Substitutions in a minibinder against a butterfly methyltransferase

The target was N-terminal Xaa-Pro-Lys N-methyltransferase 1-like isoform X1 from Melitaea cinxia.

Target sequence: MTENNINYKKASEYWAEIPATLDGILGGFGFISDIDIDGSSLFLKSILSSDNAPSPGTALDCGAGIGRITKHLLAPLFKKVDIIEPDEKFINTIIGFVGENKIKIGTLYKTSLQKFEPERKYDIIWNQWVLGYLTNTDLVDYLSCCRDALSSNGVLIVKENVASSGKPEITVDRRIYCRARDRVSRE

Starting binder: MLRLVLDGDDDDAEEEHPRRLDDGTEEWLLRYRDPEDNLDIFIRIVRQRDPGGQDFFFLVIRKKRRRR

Modelled complex:
């Protein structure tokens, strides 16, 4: 078993012990969810109102957990939401948790991000707090895969915390993007 | 990630200096022109404060097919 496979196994084992609840998914910080959704909603609505905006058609919620982003952000704004979530107990919770908008849930892909193979095009692909465990090679491959799955005006979005003392640094150095993310969320 | 954003070749990439918007948002814009696929890849990095006062960044990636 390679070192990369061992790291993925450890991540899977960690999440297997986490309750399928809002507070479990957010590590005891469930109370920030409303504020987080408000910020994401403002940002996404600015994209949806821009020139060449994506259609409010099909969204993809990547690493959805119990479906927090689907329920509060994507289903209200899009006609259909597909889901990627590898953990069985989380995926089994999603339909009930989403509730009223559950009819908008499309395909639930029980798979990891690095193994995902898109079957359709997406107008929004949303990745929040889920990329930190991917190896650099798998991260590049995954994001390339997502890019290729975008519809004509589709948008791939990543949301991450800013490190407390840093800001994104953009250079030709191929690793700079990863340094802008919160170190805690990577490990 | 670097495959989507920067191939490490200045001839194939165009980077704009960061700018600050009226609400204090900072953004960086990059464009990569794929000579083989007739595609432009646009990358926007946005640092923004959420309503609760925490700073986040968004990475926004889109593609546009060039006409011949």
């Amino acid at each position: 078993m390679t070192e990369n496979n061992i790291n993925y196994k450890k991540a899977s084992e960690y999440w297997a012990e986490i309750p399928a609840t809002l507070d479990g998914i957010l590590g005891g910080f469930g109370f920030i969810s409303d504020i987080d959704i408000d910020g994401s909603s403002l940002f996404l609505k600015s994209i949806l109102s821009s020139d060449n905006a994506p259609s409010p058609g099909t969204a993809l919620d990547c690493g959805a957990g119990i479906g927090r982003i689907t329920k509060h952000l994507l289903a209200p704004l899009f006609k259909k939401v597909d889901i990627i979530e590898p953990d069985e107990k989380f995926i089994n919770t999603i339909i009930g948790f989403v509730g009223e908008n559950k009819i908008k849930i499309g395909t639930l892909y029980k798979t990891s991000l690095q193994k995902f193979e898109p079957e359709r095009k997406y107008d929004i692909i949303w990745n929040q707090w889920v990329l930190g465990y991917l190896t650099n090679t798998d991260l590049v491959d995954y994001l390339s895969c997502c890019r290729d799955a975008l519809s004509s005006n589709g948008v791939l979005i990543v949301k991450e915390n800013v490190a407390s003392s840093g800001k994104p640094e953009i250079t030709v150095d191929r690793r700079i993007y990863c340094r802008a993310r919160d170190r805690v969320s990577r490990e | 990630m670097l495959r989507l954003v920067l191939d490490g070749d200045d001839d194939d990439a165009e980077e704009e200096h960061p700018r600050r918007l009226d609400d204090g948002t900072e953004e960086w814009l990059l464009r990569y022109r794929d000579p083989e696929d007739n595609l432009d890849i646009f990358i926007r990095i946005v640092r923004q404060r959420d309503p609760g006062g925490q700073d986040f960044f968004f990475l926004v990636i889109r593609k546009k097919r060039r006409r011949r």

All structures and binding changes here were computed by a model that predicts and assesses each interface; none was measured.

The first variant changed the binder's glycine 8 to phenylalanine and lysine 63 to glutamate, and was predicted to be neutral. Lys63 had rested against the target's Leu150, near the like-charged Lys121. Glu63 formed a salt bridge with the target's Arg147 but sat close to Asp148, so it may have traded one repulsion for another. Phe8 only grazed the target.

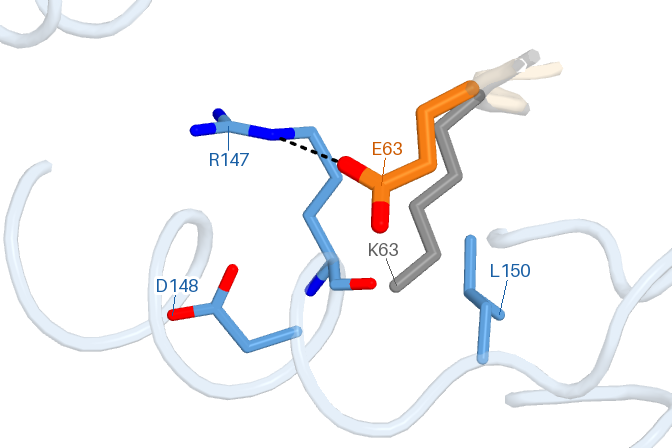
Lysine 63 to glutamate beside target Arg147, Asp148 and Leu150, with the old side chain gray, the new one orange and the target blue. Here and below, any dashes link polar atoms that lie close in one sampled model; the text follows the consensus of the predictions, so the two can differ.

With phenylalanine 57 to methionine and lysine 64 to arginine, computed binding held steady. Met57, in the binder's fourth strand, kept the backbone hydrogen bond to target Glu160 and the contact with Pro168, but gave up the ring's packing on Glu160, Asn161 and Val162. Position 64 still just brushed target Asn52.

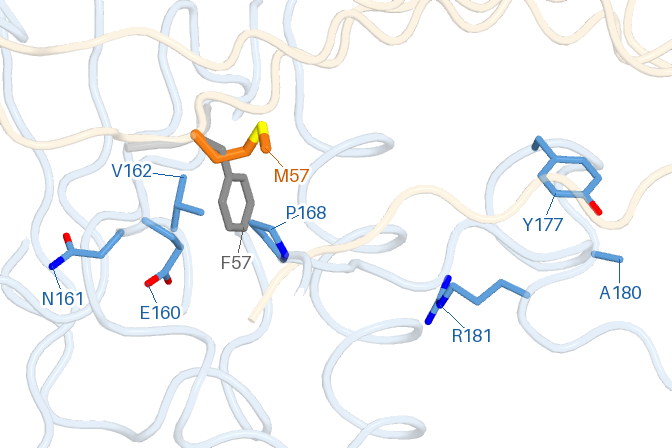
Phenylalanine 57 to methionine, with target Glu160, Asn161, Val162 and Pro168.

Isoleucine 45 to phenylalanine, with phenylalanine 56 to tyrosine, gave a comparable predicted binder. Position 45 moved from the target's Pro168 to Ile170, exchanging one nonpolar partner for another. Tyr56 lay against target Lys159 and Asn161, as the original ring had.

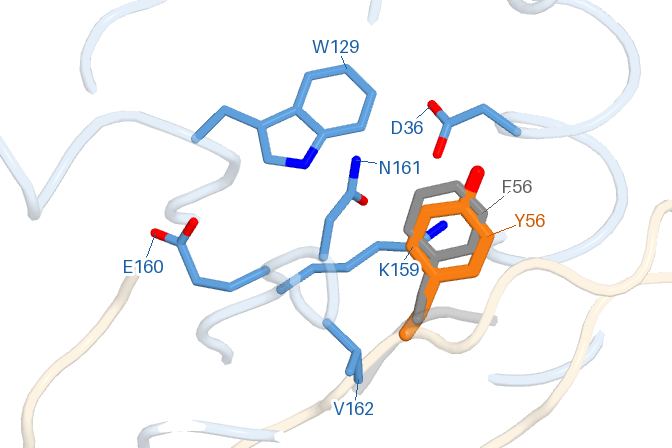
Phenylalanine 56 to tyrosine, with target Lys159 and Asn161.

Changing glycine 8 to aspartate and glutamate 15 to isoleucine was predicted to be neutral. Neither loop position touched the target consistently, before or after. The binder resettled, bringing its first helix against target Glu169 and Ile170, without apparent benefit.

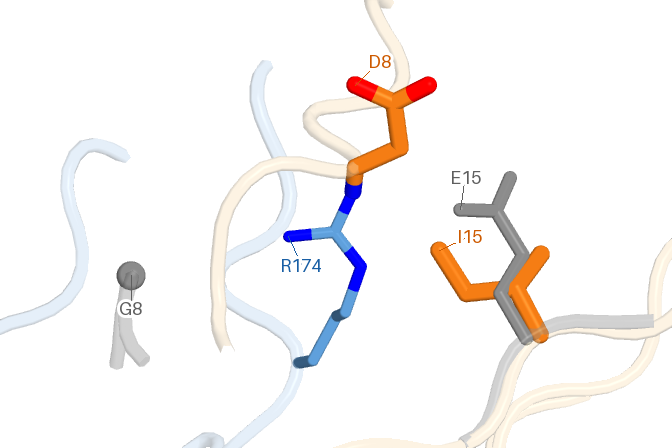
Glycine 8 to aspartate and glutamate 15 to isoleucine, with target Arg174 and the old binder overlaid on the new pose.

Proline 51 to leucine and valine 60 to tryptophan sent computed binding sharply down, and the model could no longer place the binder reliably. Val60 had nestled against the target's Phe43 and Val155, while Pro51 had only skimmed Ile35. A bulky indole may not have fitted the valine's space, though losing the loop proline could also have mattered.

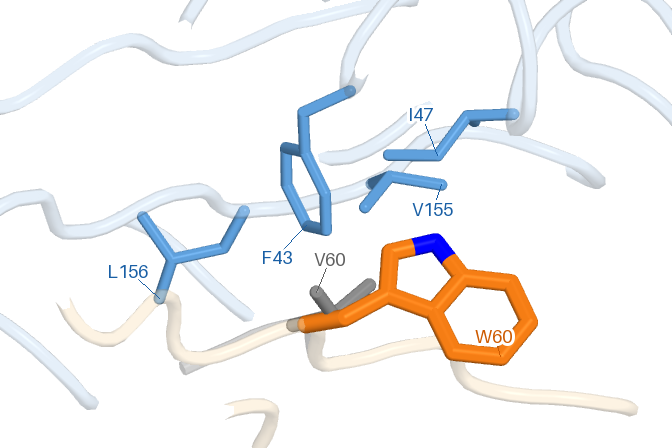
Valine 60 to tryptophan, with target Phe43, Ile47 and Val155.

Proline 18 to tyrosine, together with leucine 59 to isoleucine, made a better predicted binder, and this became the baseline. Position 18 had no lasting target contact in either form. Ile59, like the leucine, packed on target Val158 and hydrogen-bonded to it through the backbone. The contacts did not explain the gain. Strands generally favor beta-branched residues and disfavor proline, so either substitution might have steadied the fold.

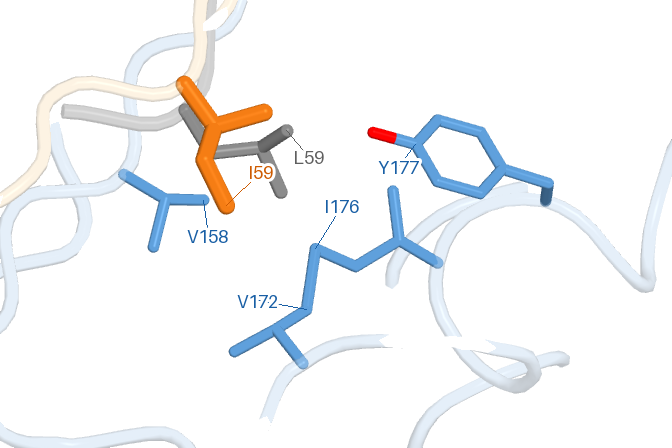
Leucine 59 to isoleucine, with target Val158, Val172, Ile176 and Tyr177.

Computed binding hardly moved with glutamine 54 to alanine and aspartate 55 to valine. Position 54 lost only a glancing touch on target Asn161 and Val162. Val55 preserved both the packing and the backbone hydrogen bond with Val162, suggesting that the aspartate's charge was dispensable.

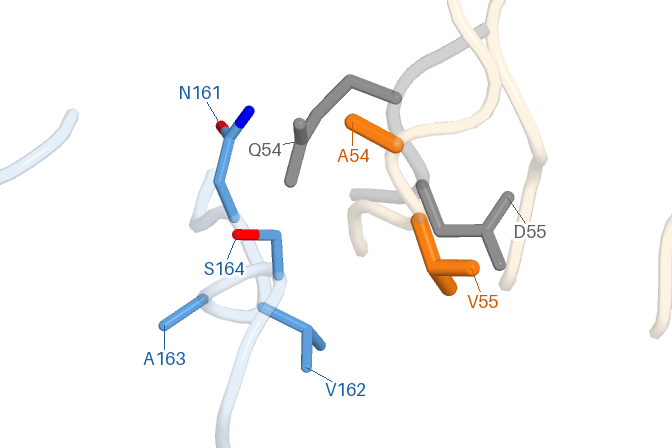
Glutamine 54 to alanine and aspartate 55 to valine, with target Asn161 and Val162.

Valine 46 to glutamate and isoleucine 59 to arginine were predicted to be strongly deleterious, leaving no trustworthy model of the complex. The original residues had covered the target's Phe43 and Val158, respectively. Burying charge against such nonpolar side chains costs favorable interactions with water, a likely explanation, although either substitution could have been responsible.

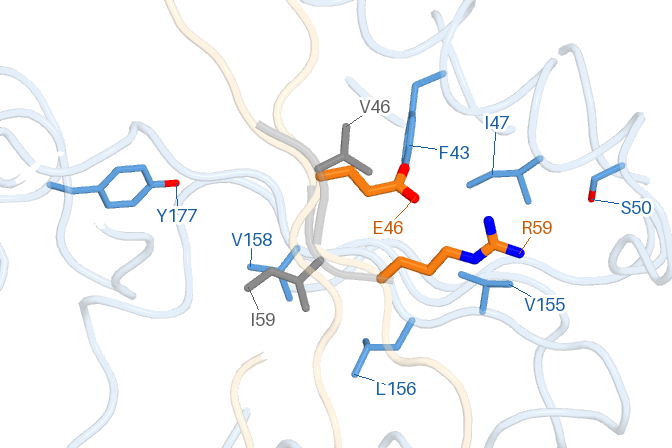
Valine 46 to glutamate and isoleucine 59 to arginine, with target Phe43 and Val158.

Valine 5 to histidine and valine 46 to tyrosine left computed binding much as it was. Tyr46 still leaned on target Phe43, so this position could accommodate a larger, uncharged ring, though the binder's Val60 slipped off target Ile47. Position 5 swapped a faint contact with target Asp173 for one with Ile176.

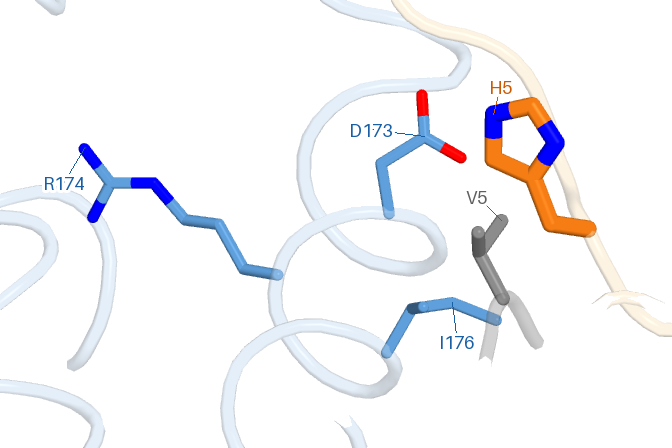
Valine 5 to histidine, with target Asp173 and Ile176.

The variant with tyrosine 32 to phenylalanine and phenylalanine 57 to isoleucine was neither a better nor a poorer predicted binder. Position 32 made no persistent contact. Ile57 retained the backbone bond to target Glu160 and the packing on Val162, again suggesting that a ring was unnecessary.

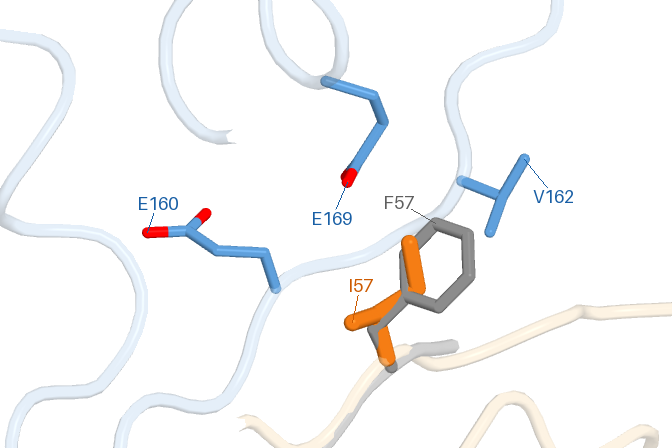
Phenylalanine 57 to isoleucine, with target Glu160, Val162 and Glu169.

For isoleucine 61 to tyrosine and arginine 62 to threonine, computed binding went down. Tyr61 kept the isoleucine's backbone bond and packing with target Leu156, and also reached Arg147, Leu150 and Tyr177. Thr62 stayed against target Val155. Wider contact thus brought no advantage: the ring may have crowded the paired strands, or the long arginine may have been missed.

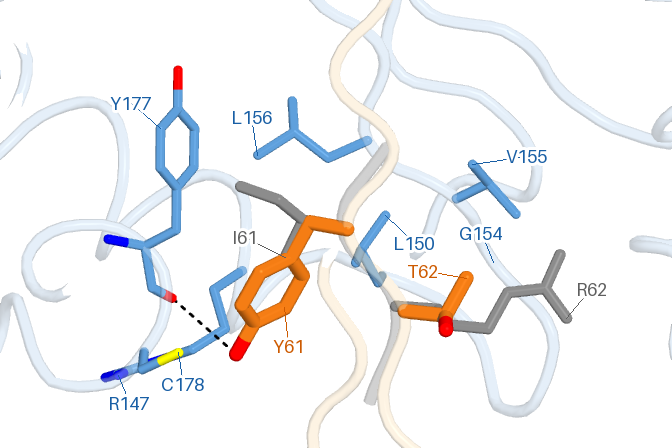
Isoleucine 61 to tyrosine and arginine 62 to threonine, with target Arg147, Leu150, Val155, Leu156 and Tyr177.

Arginine 44 to lysine and aspartate 50 to glutamate were predicted to be neutral. Asp50 had rested on target Ile35. The longer Glu50 met Gly39 and formed a salt bridge with Lys159, but also approached the target's acidic Asp36, which perhaps cancelled any gain. Position 44 lost a marginal contact with target Phe43.

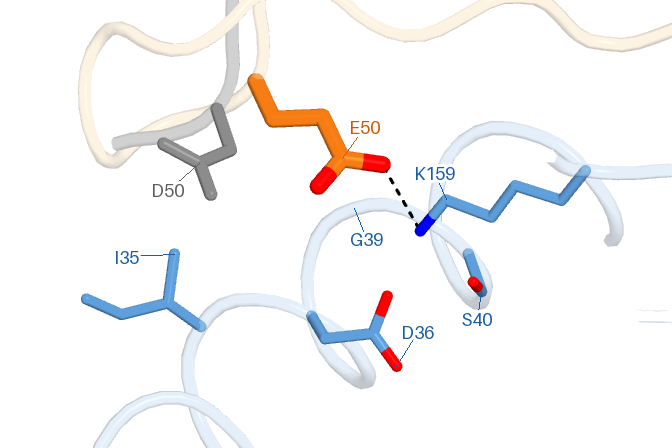
Aspartate 50 to glutamate, with target Ile35, Asp36, Gly39 and Lys159.

Glutamate 36 to methionine, paired with phenylalanine 57 to valine, produced no real change in computed binding. Loop position 36 remained without a stable partner. Even the small Val57 maintained the backbone bond to target Glu160, while packing against Glu160, Val162 and Ile170.

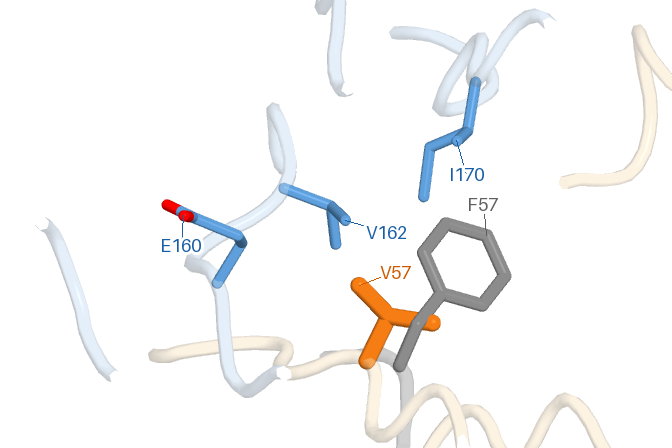
Phenylalanine 57 to valine, with target Glu160, Val162 and Ile170.

With aspartate 37 to arginine and phenylalanine 58 to tyrosine, computed binding went up, and both were carried into the baseline. Phe58 had sat among the target's Ser40, Phe43, Trp126 and Lys159. Tyr58 kept the packing on Phe43 and Lys159 and added hydrogen bonds to Lys159 and the backbone of Gly39, so its hydroxyl seemed to suit a partly polar site. In the binder's loop, Arg37 made a new contact with target Arg147 despite their like charges. Either substitution could have contributed.

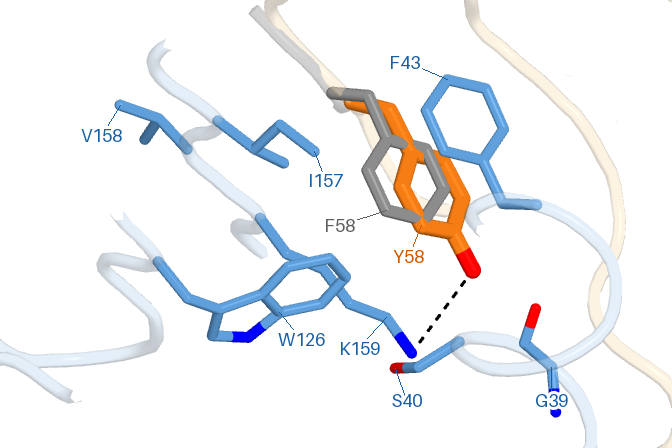
Phenylalanine 58 to tyrosine, with target Gly39, Ser40, Phe43, Trp126 and Lys159.

Arginine 3 to proline and phenylalanine 57 to leucine yielded a predicted binder on a par with the baseline. Position 3 had no regular contact either way. Leu57 shed the packing on target Val162, Lys167 and Pro168 yet kept the backbone bond to Glu160, the feature shared by every residue tried there.

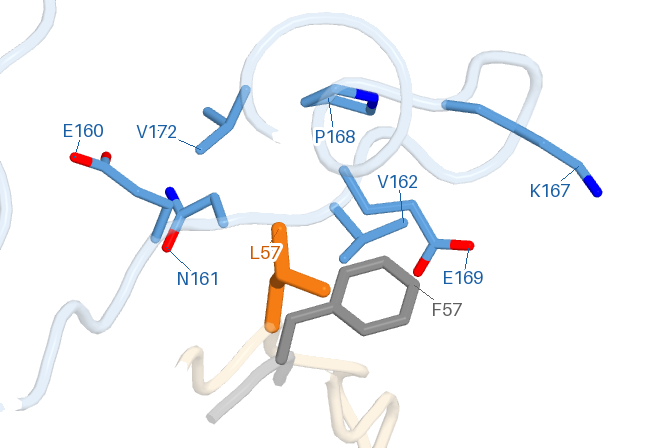
Phenylalanine 57 to leucine, with target Glu160, Val162, Lys167 and Pro168.

Leucine 4 to phenylalanine and glycine 52 to leucine were predicted to be beneficial, and both entered the baseline. Phe4, in the binder's first helix, reached target Val140, where the leucine had found no steady partner. Leu52 turned a slight touch on target Ile35 into real packing, joined by the neighboring Pro51. The binder also shifted, taking its Asp50 away from target Asp36. Added nonpolar contact plausibly helped, though the two substitutions were never separated.

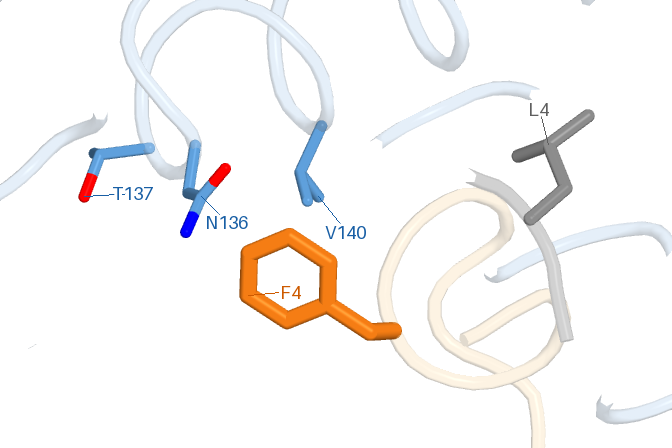
Leucine 4 to phenylalanine, with target Asn136, Thr137 and Val140 and the old binder overlaid on the new pose.

That variant was the best overall, a far better predicted binder than the start, with a confidently modelled interface. It carried Phe4, Tyr18, Arg37, Leu52, Tyr58 and Ile59.

Final binder: MLRFVLDGDDDDAEEEHYRRLDDGTEEWLLRYRDPERNLDIFIRIVRQRDPLGQDFFYIVIRKKRRRR

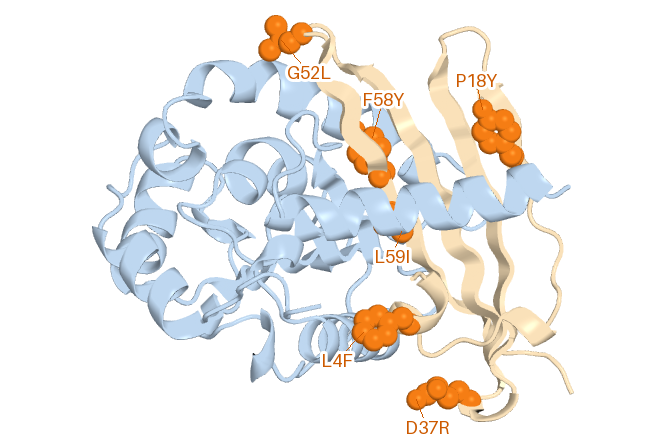
The final complex, with the target pale blue, the binder pale orange and the substituted side chains as orange spheres.

For this target, the predictions favored a binder strand that paired with the target's own, with positions 55, 57, 59 and 61 making backbone hydrogen bonds to Val162, Glu160, Val158 and Leu156. Position 57 accepted every hydrophobic side chain tried, whereas the best design had isoleucine at 59 and 61. Target Phe43 was well served by valine or tyrosine at binder position 46, a compact valine at 60, and a tyrosine at 58 that could also hydrogen-bond nearby. At the edges, the predictions favored hydrophobic side chains at 4 and 52, against target Val140 and Ile35.

They argued against charges at 46 and 59 and large rings at 60 and 61, although each of those warnings, like each gain, came from paired substitutions. New salt bridges that also brought like charges together offered no predicted advantage.